# Designing a minibinder against the substrate-binding protein DctP

The binder covers a surface of DctP made up of helices, a short stretch of strand and the neighboring loops, where glycines and prolines lie among aromatic and polar side chains. DctP is the substrate-binding protein of a TRAP transporter from Pseudomonadota, and the binder is a helical protein of 89 residues.

Target sequence: MNSCFTATRALIVALGLGSVCSAALAQEPIRMATAWSGGPHLDLFAKGFATKVEKLTGGKVKFQVFTGGTIGSPLKITESVQKKVAPAGHTWSGYDLGVDKTSVLFGGYPGTPGAEVLLHWLYNGGGVELWEQWRMEKFGIVGMPCGGHSDEIHMHSKKPVRKIEDLKGLKWRTSGAAAEIGASLGASTVILAGGDVYPALERGLVDAIEWSTPGVNLPFGFQKISKYIVLPGMQTPASVQECQFSKALWDGFDAQTQMLIRQAAKLSTLESWMEINRMDMDALETFRKQGVTIMRVDDSYIEAWKKATRAWEDKYAADPKEVWFKKVLEHKRAFEARWEASKSYRRDLR

Starting binder sequence: GSSSEDEAEFSSALWKFMTELAKEDDDIPEYEEFQRAFRRLMAKGHGDREAMRELESALRKLSKKLGDDDSELGRALREFERAFRRFMR

Structure prediction before any mutation:
Amino acid sequence: MNSCFTATRALIVALGLGSVCSAALAQEPIRMATAWSGGPHLDLFAKGFATKVEKLTGGKVKFQVFTGGTIGSPLKITESVQKKVAPAGHTWSGYDLGVDKTSVLFGGYPGTPGAEVLLHWLYNGGGVELWEQWRMEKFGIVGMPCGGHSDEIHMHSKKPVRKIEDLKGLKWRTSGAAAEIGASLGASTVILAGGDVYPALERGLVDAIEWSTPGVNLPFGFQKISKYIVLPGMQTPASVQECQFSKALWDGFDAQTQMLIRQAAKLSTLESWMEINRMDMDALETFRKQGVTIMRVDDSYIEAWKKATRAWEDKYAADPKEVWFKKVLEHKRAFEARWEASKSYRRDLR
Amino acid sequence: GSSSEDEAEFSSALWKFMTELAKEDDDIPEYEEFQRAFRRLMAKGHGDREAMRELESALRKLSKKLGDDDSELGRALREFERAFRRFMR
């Protein structure tokens, strides 16, 4: 007859197998390298994504999120995932501009539409599918949107900037496509490492700088050494961050897990966009209370930027080596044209 | 000892504290020193030992200046100090 000890030993073997199976199923967290030293990009975008995956998968998939520089260079997260230095990454695709210009068409550049149009292109217009195909074909990794925000501050400036003529000779710290486009419009664009930006502005080595959104910029204190905030963010009307996975890791997930991770990334993009907007509103109030002059450029400035941006786009789309750039640009433009053709039923914007 | 969780908590608390500190209008040397250390840390990353030592030194001076201030700034400072100690262990 089974005694309490006999039933306990049989249960221990069954519970031991169950406990061993439970312990084996309690997988170690997957290391996720990020580009982010801190702030919303780390906390809302990367950690927010990781939390959603854990909750949606019931704990089956857990990411351990590392700040920038802990696993590889924060500017080379894509390379780290390609070379399997990290199985997962969270970054901004635009850091790959020097390797592949297509990267900014997804992540953000002066030709990026406003966040609403961008999100519709990505999630309902085929943009995410192109993004994933491009990353797999060109880089051998899985990449998808995984966080986002609306307009950046165009400039923290010591001088008023309202008309396109005000750009002529303006010493403006920026980078990437915005540096090339701003230069074509007459700005004296300057590329500076992040640590040099504040001192250069303070000492007047540059007249203006751009960095990120109002909420991201507030803690850096640019508003304390420059009188003007210039809007809207012509250099980055919206931005989308990227989750990356090595092919080996991604292929190891079953289809349902892959679908849940895609849902978590989509939720992360939507929620971060909403949360950043709240932070940005609060930061703009703080800037006003601190006596910063917040100004908007005129329509001719906006039109000049759009024209210069289109010229920049057309230049690279005409390069026969830029097959993906042309493909993605034409797809984006076709979607935007459909959006514009349908806008007559929408409320007039203020 | 630091873990990725301790580093993430440190990063979040630092950002919240810097957000509160950035609202201050005063020309207080300890505030300015800490803000400079923060900007250098953001440029170099948490793995840069010199930047972290500069932040720690600036934090000690700032903590002495603020004492047990019960404002939002003071509460954010205490949260950051706790997270910083955990990260630096």

All structures here are computed, and the effect of each change is inferred from the modelled interface rather than measured. Each design is made from, and compared with, the current lead, which at first is the starting binder.

Design 1. Ala43Val alters a residue in the binder's second helix that only grazes the target's Gly194 and Gly195. Carrying this change, the binder is predicted to bind about as well as the current lead. Valine rests more fully against both glycines, and binder Ser11 and Ser12 gain hydrogen bonds to target Asp43, but binder Trp15 loses touch with target Gly38. The added contacts bring no net benefit, and the change is not kept.

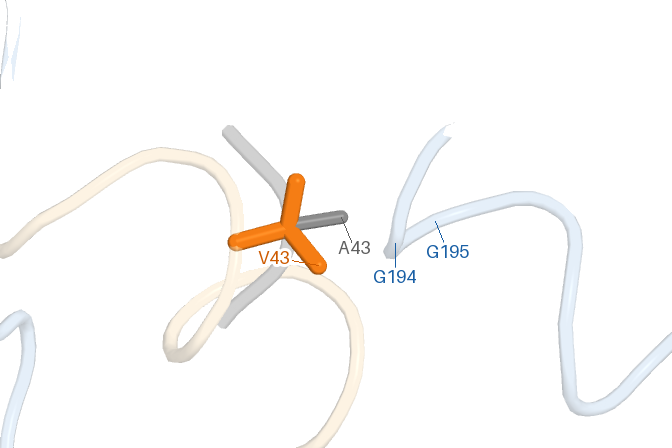
Ala43Val beside target Gly194 and Gly195, with the old side chain in gray, the new one in orange and target residues in blue. Here and below, any dashes link polar atoms that lie close in one sampled model; the text goes by what most predictions agree on, which may be fewer bonds.

Design 2. Ser4Pro/Met18Ala/Glu24Gln changes two residues in the binder's first helix and one in the following loop. Ser4 hydrogen-bonds to target Gln64 and lies against it and Phe66, Met18 brushes target Pro219, and the backbone of Glu24 bonds to target Lys224. Together the changes seem to enhance predicted affinity greatly, and this design becomes the current lead. Pro4 gives up the hydrogen bond but keeps both neighbors, positions 18 and 24 retain their contacts, and binder Ala22 now reaches target Pro219. Proline may steady the start of the helix, and the smaller Ala18 may let it settle closer, but no change can be credited individually.

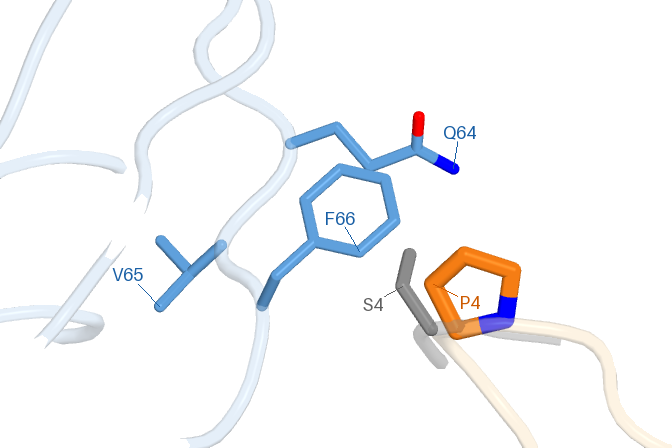
Ser4Pro next to target Gln64, Val65 and Phe66.

Design 3. Glu5Pro/Glu7Gln/Ala18Lys falls entirely within the first helix. Glu5 has no lasting contact, Glu7 touches and hydrogen-bonds to target Thr67, and Ala18 sits at the edge of target Pro219. Should these changes be made, recognition of the target is expected to deteriorate sharply, so they are dropped. The model cannot place the binder reliably, leaving no new contacts to interpret. A second proline could distort the helix, glutamine could weaken the bond to Thr67, or lysine could crowd the interface.

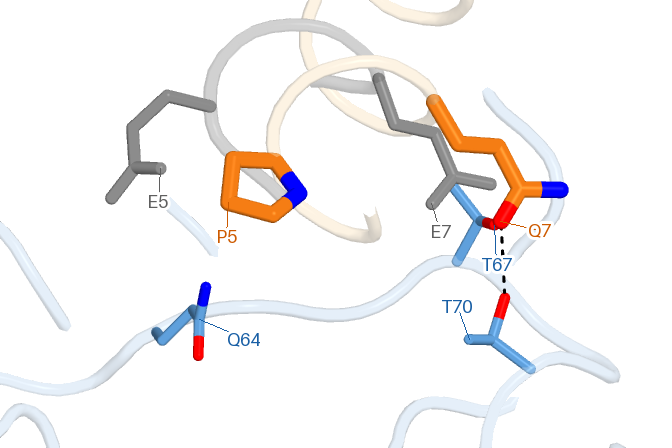
Glu7Gln and Glu5Pro, shown with target Gln64, Thr67 and Thr70.

Design 4. Ala18Leu/Arg39Trp/Ala43Ser involves both interface helices. The alanines lightly touch target Pro219 and Gly195, respectively, while Arg39 lies against target Tyr198 and Phe220 and bonds to the latter's backbone. This combination greatly weakens predicted affinity and is discarded. Leu18 meets Pro219, Ser43 stays peripheral, and Trp39 spreads over target Gly195, Tyr198, Pro199, Phe220 and Phe222 without the hydrogen bond. The binder shifts, losing contacts from its Pro4, Phe38 and Met42 to target Gln64, Pro219 and Ser37, respectively. The added bulk may displace it from a better fit.

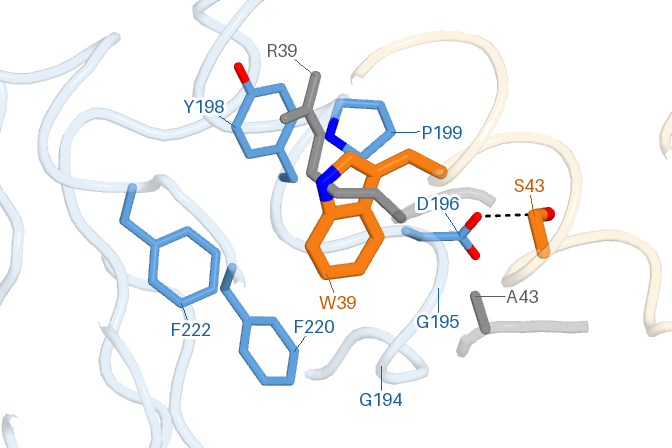
Arg39Trp and Ala43Ser near target Gly195, Asp196, Tyr198 and Phe220.

Design 5. Phe38Leu replaces a ring in the second helix that rests on target Pro219 and Phe220. With leucine here, the binder is much impaired in predicted binding, and the current lead stands. Leu38 scarcely reaches Pro219 and loses Phe220. Hydrophobicity alone appears insufficient: a broad aromatic face probably suits these two target rings better than a shorter, branched side chain.

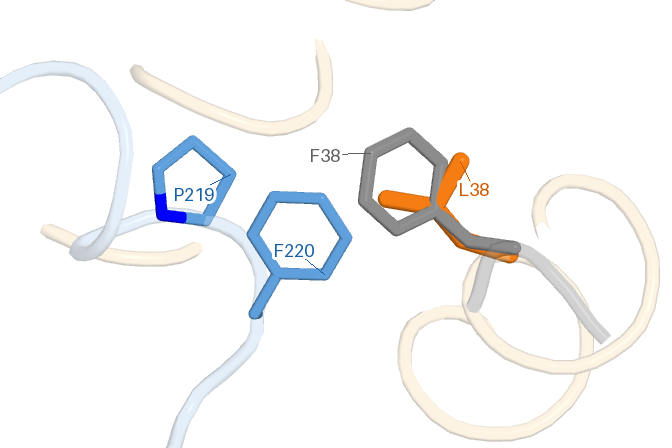
Phe38Leu opposite target Pro219 and Phe220.

Design 6. Pro4Ala/Phe38Leu/Arg39Ile alters the binder's contacts with target Gln64 and Phe66 (from Pro4), Pro219 and Phe220 (from Phe38), and Tyr198 and Phe220 (from Arg39). The set seems to diminish predicted affinity severely and is not kept. Ala4 loses Phe66, and Leu38 again makes little contact. Ile39 touches target Gly195, Tyr198, Phe220 and Phe222 but cannot supply arginine's hydrogen bond, and binder Glu32 approaches the like-charged target Glu202. Since Phe38Leu is very costly alone, the effects of the other two changes remain uncertain.

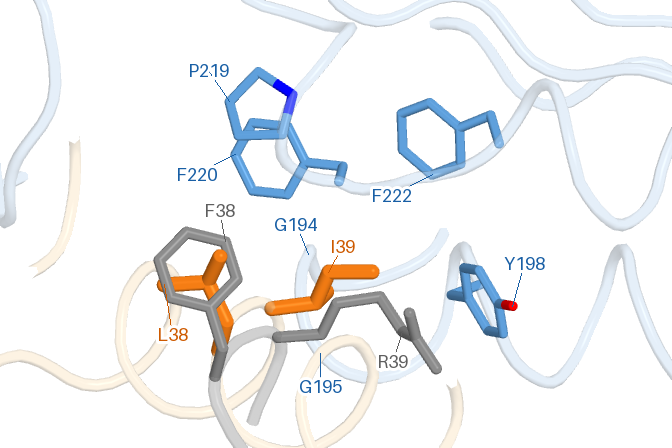
Arg39Ile and Phe38Leu with target Gly195, Tyr198, Pro219, Phe220 and Phe222.

Design 7. Trp15Val changes a first-helix residue that spans target Gly38, Gly39, Pro40, Val216, Pro219 and Phe220. With this change, recognition is predicted to deteriorate markedly, so tryptophan stays. Valine makes only glancing contact with Gly39 and Pro219. Glycines leave the target's backbone exposed to a large, flat ring, and valine is probably too small to bridge that stretch and the hydrophobic patch around Pro219.

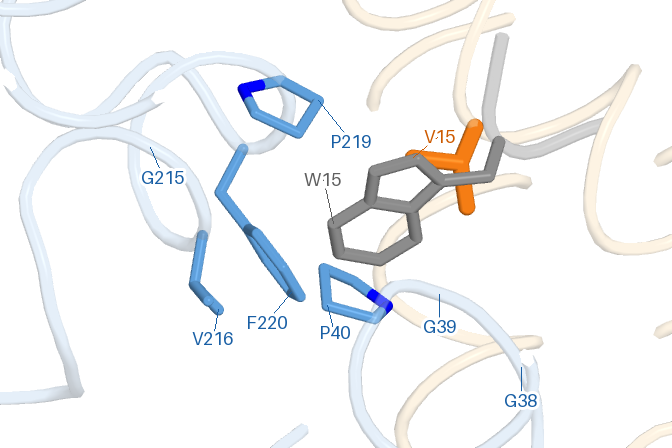
Trp15Val amid target Gly38, Gly39, Pro40, Val216, Pro219 and Phe220.

Design 8. Ala8Leu enlarges a first-helix residue that touches target Lys47 and bonds to it through the backbone. The change improves predicted affinity, and this design becomes the current lead. Leu8 loses that bond but nestles against target Leu42, Lys47 and Val65, while binder Ser12 gains a hydrogen bond to target Asp43. The Ser12 bond also appears in designs 1 and 4 with no overall gain, so the likelier explanation is that leucine covers nonpolar surface beyond alanine's reach.

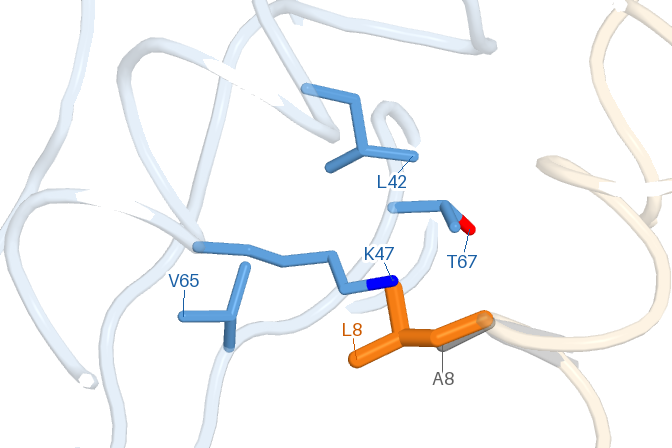
Ala8Leu among target Leu42, Lys47, Val65 and Thr67.

Design 9. His46Tyr alters a binder loop residue that bonds to the backbone of target Ser37 and rests against target Thr67. Carrying tyrosine, the binder is impaired in predicted binding, and the change is set aside. Tyr46 preserves both interactions and adds contact with Ser37, so the contacts do not explain the decline.

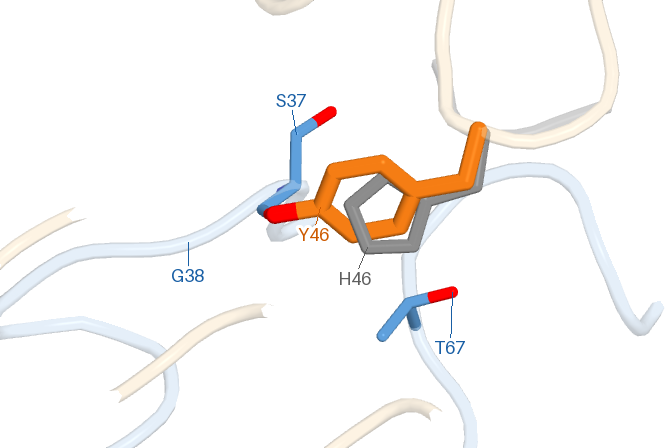
His46Tyr beside target Ser37, Gly38 and Thr67.

Design 10. Ser11Ala removes a first-helix hydroxyl that bonds to the backbone of target Ser37. It seems to leave predicted affinity essentially intact, and the current lead is retained. Ala11 only skims target Ser37, Gly38 and Leu42. The lost bond may be worth little because water can satisfy the same groups when the proteins are apart.

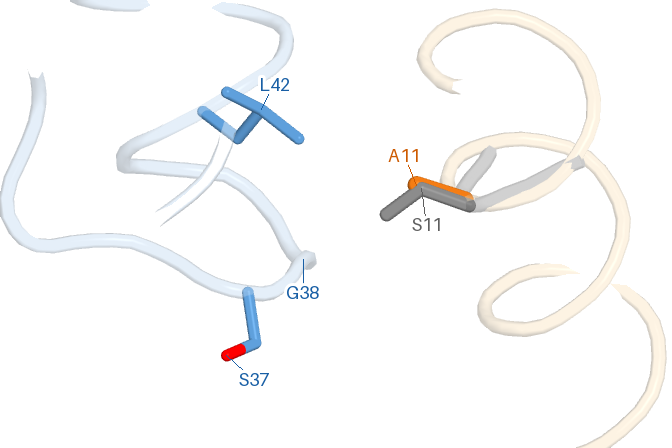
Ser11Ala near target Ser37, Gly38 and Leu42.

Design 11. Ala22Gly/His46Tyr/Leu77Phe joins three separate binder sites. Ala22 contacts target Leu218 and Pro219, and its backbone bonds to target Lys224 and Gln290. His46 meets target Ser37 and Thr67, while Leu77, in the fourth helix, has no persistent target contact. Should all three changes be made, predicted recognition continues almost unaltered, and none is adopted. Gly22 loses the nonpolar contacts and bonds to target Gln223 and Gln290, Tyr46 behaves as before, and Phe77 stays off the interface. Why the cost of His46Tyr disappears here is unclear.

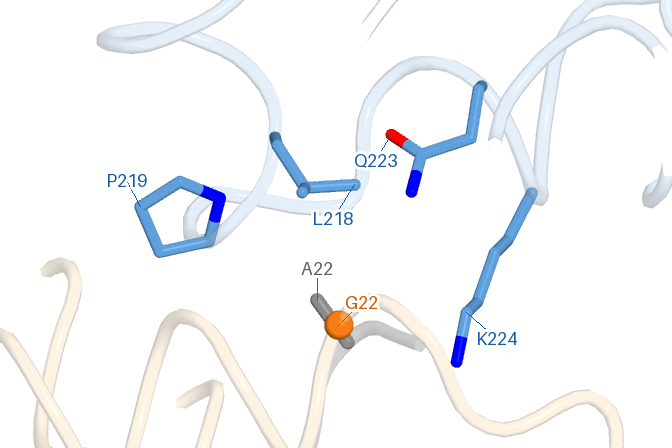
Ala22Gly with target Leu218, Pro219, Gln223 and Lys224.

Design 12. Trp15Tyr/Ala18Glu/Gln24Thr changes the binder's broad contact with the target's glycine loop and Pro219 patch, its light touch on Pro219, and its backbone bond to target Lys224, respectively. Predicted affinity weakens greatly, and the changes are dropped. Tyr15 keeps target Gly39, Pro40 and Pro219 and bonds to the backbone of Val216, but loses Gly38 and Phe220. Glu18 puts a charge against Pro219, which binder Ala22 no longer reaches, and Thr24 loses the Lys224 bond. The smaller ring is a plausible cause, in keeping with design 7, but all three changes may contribute.

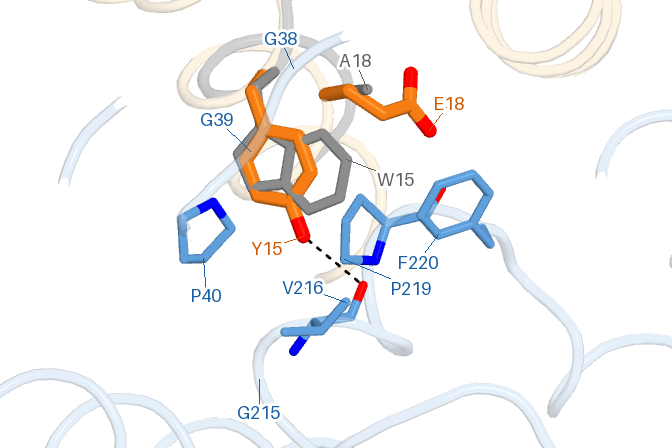
Trp15Tyr and Ala18Glu facing target Gly38, Gly39, Pro40, Val216, Pro219 and Phe220.

Design 13. Ala22Gly, now alone, removes the methyl group from the residue beside target Leu218 and Pro219. The binder is virtually unchanged in predicted binding, and the current lead stays. Gly22 again loses those contacts, keeps its backbone bond to target Gln290 and exchanges target Lys224 for Gln223. Backbone bonding, which needs no side chain, may be enough here.

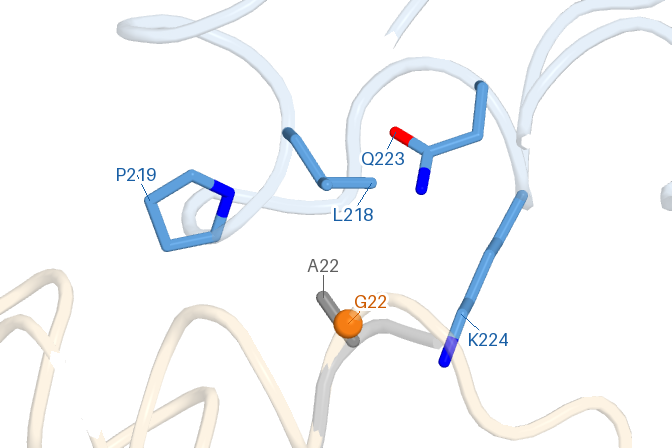
Ala22Gly alongside target Leu218, Pro219, Gln223 and Lys224.

Design 14. Phe38Pro/Met42Glu/His46Tyr runs along the second helix into the loop. Phe38 covers target Pro219 and Phe220, Met42 touches target Ser37 and Phe220 and bonds to Ser37 through its backbone, and His46 meets Ser37 and Thr67. The combination seems to diminish predicted affinity greatly and is not kept. Pro38 makes no stable contact, Glu42 merely touches Ser37, and Tyr46 keeps only Thr67. Binder Trp15 also loses target Pro40 and Val216. Stripping nonpolar cover from Phe220 and putting proline within a helix probably both hurt, though their effects cannot be separated.

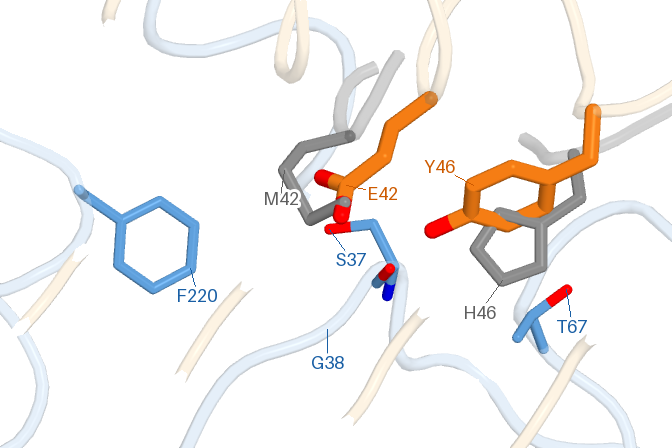
Met42Glu and His46Tyr near target Ser37, Gly38, Thr67 and Phe220.

The best design overall is design 8, which carries Ser4Pro/Ala8Leu/Met18Ala/Glu24Gln. Its interface is modelled with confidence, and it is predicted to bind far better than the starting binder.

Final binder sequence: GSSPEDELEFSSALWKFATELAKQDDDIPEYEEFQRAFRRLMAKGHGDREAMRELESALRKLSKKLGDDDSELGRALREFERAFRRFMR

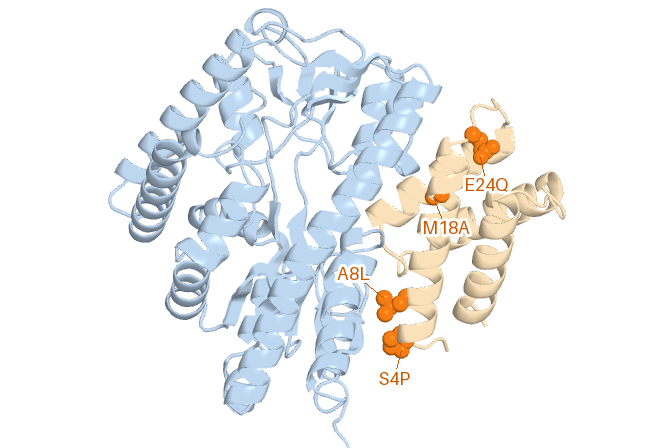
The whole final complex, with the target in pale blue, the binder in pale orange and side chains that differ from the start as orange spheres.

The predictions favor a binder with large aromatic side chains at the center of the interface: Trp15 across the target's Gly38–Pro40 and Pro219 patch, and Phe38 against target Pro219 and Phe220. They also favor leucine at binder position 8, reaching target Leu42, Lys47 and Val65, and histidine over tyrosine at 46. Binder Pro4, Ala18 and Gln24 are supported as a group. Binder Glu7, Arg39 and Met42 are sensible to retain, although none is tested alone, whereas positions 11, 22 and 43 tolerate the small substitutions tried.

The clearest thing to avoid is shrinking either central aromatic residue. With less certainty, the predictions also discourage larger or charged side chains at binder position 18, proline within a helix, and trading the hydrogen bond of binder Arg39 for hydrophobic contact.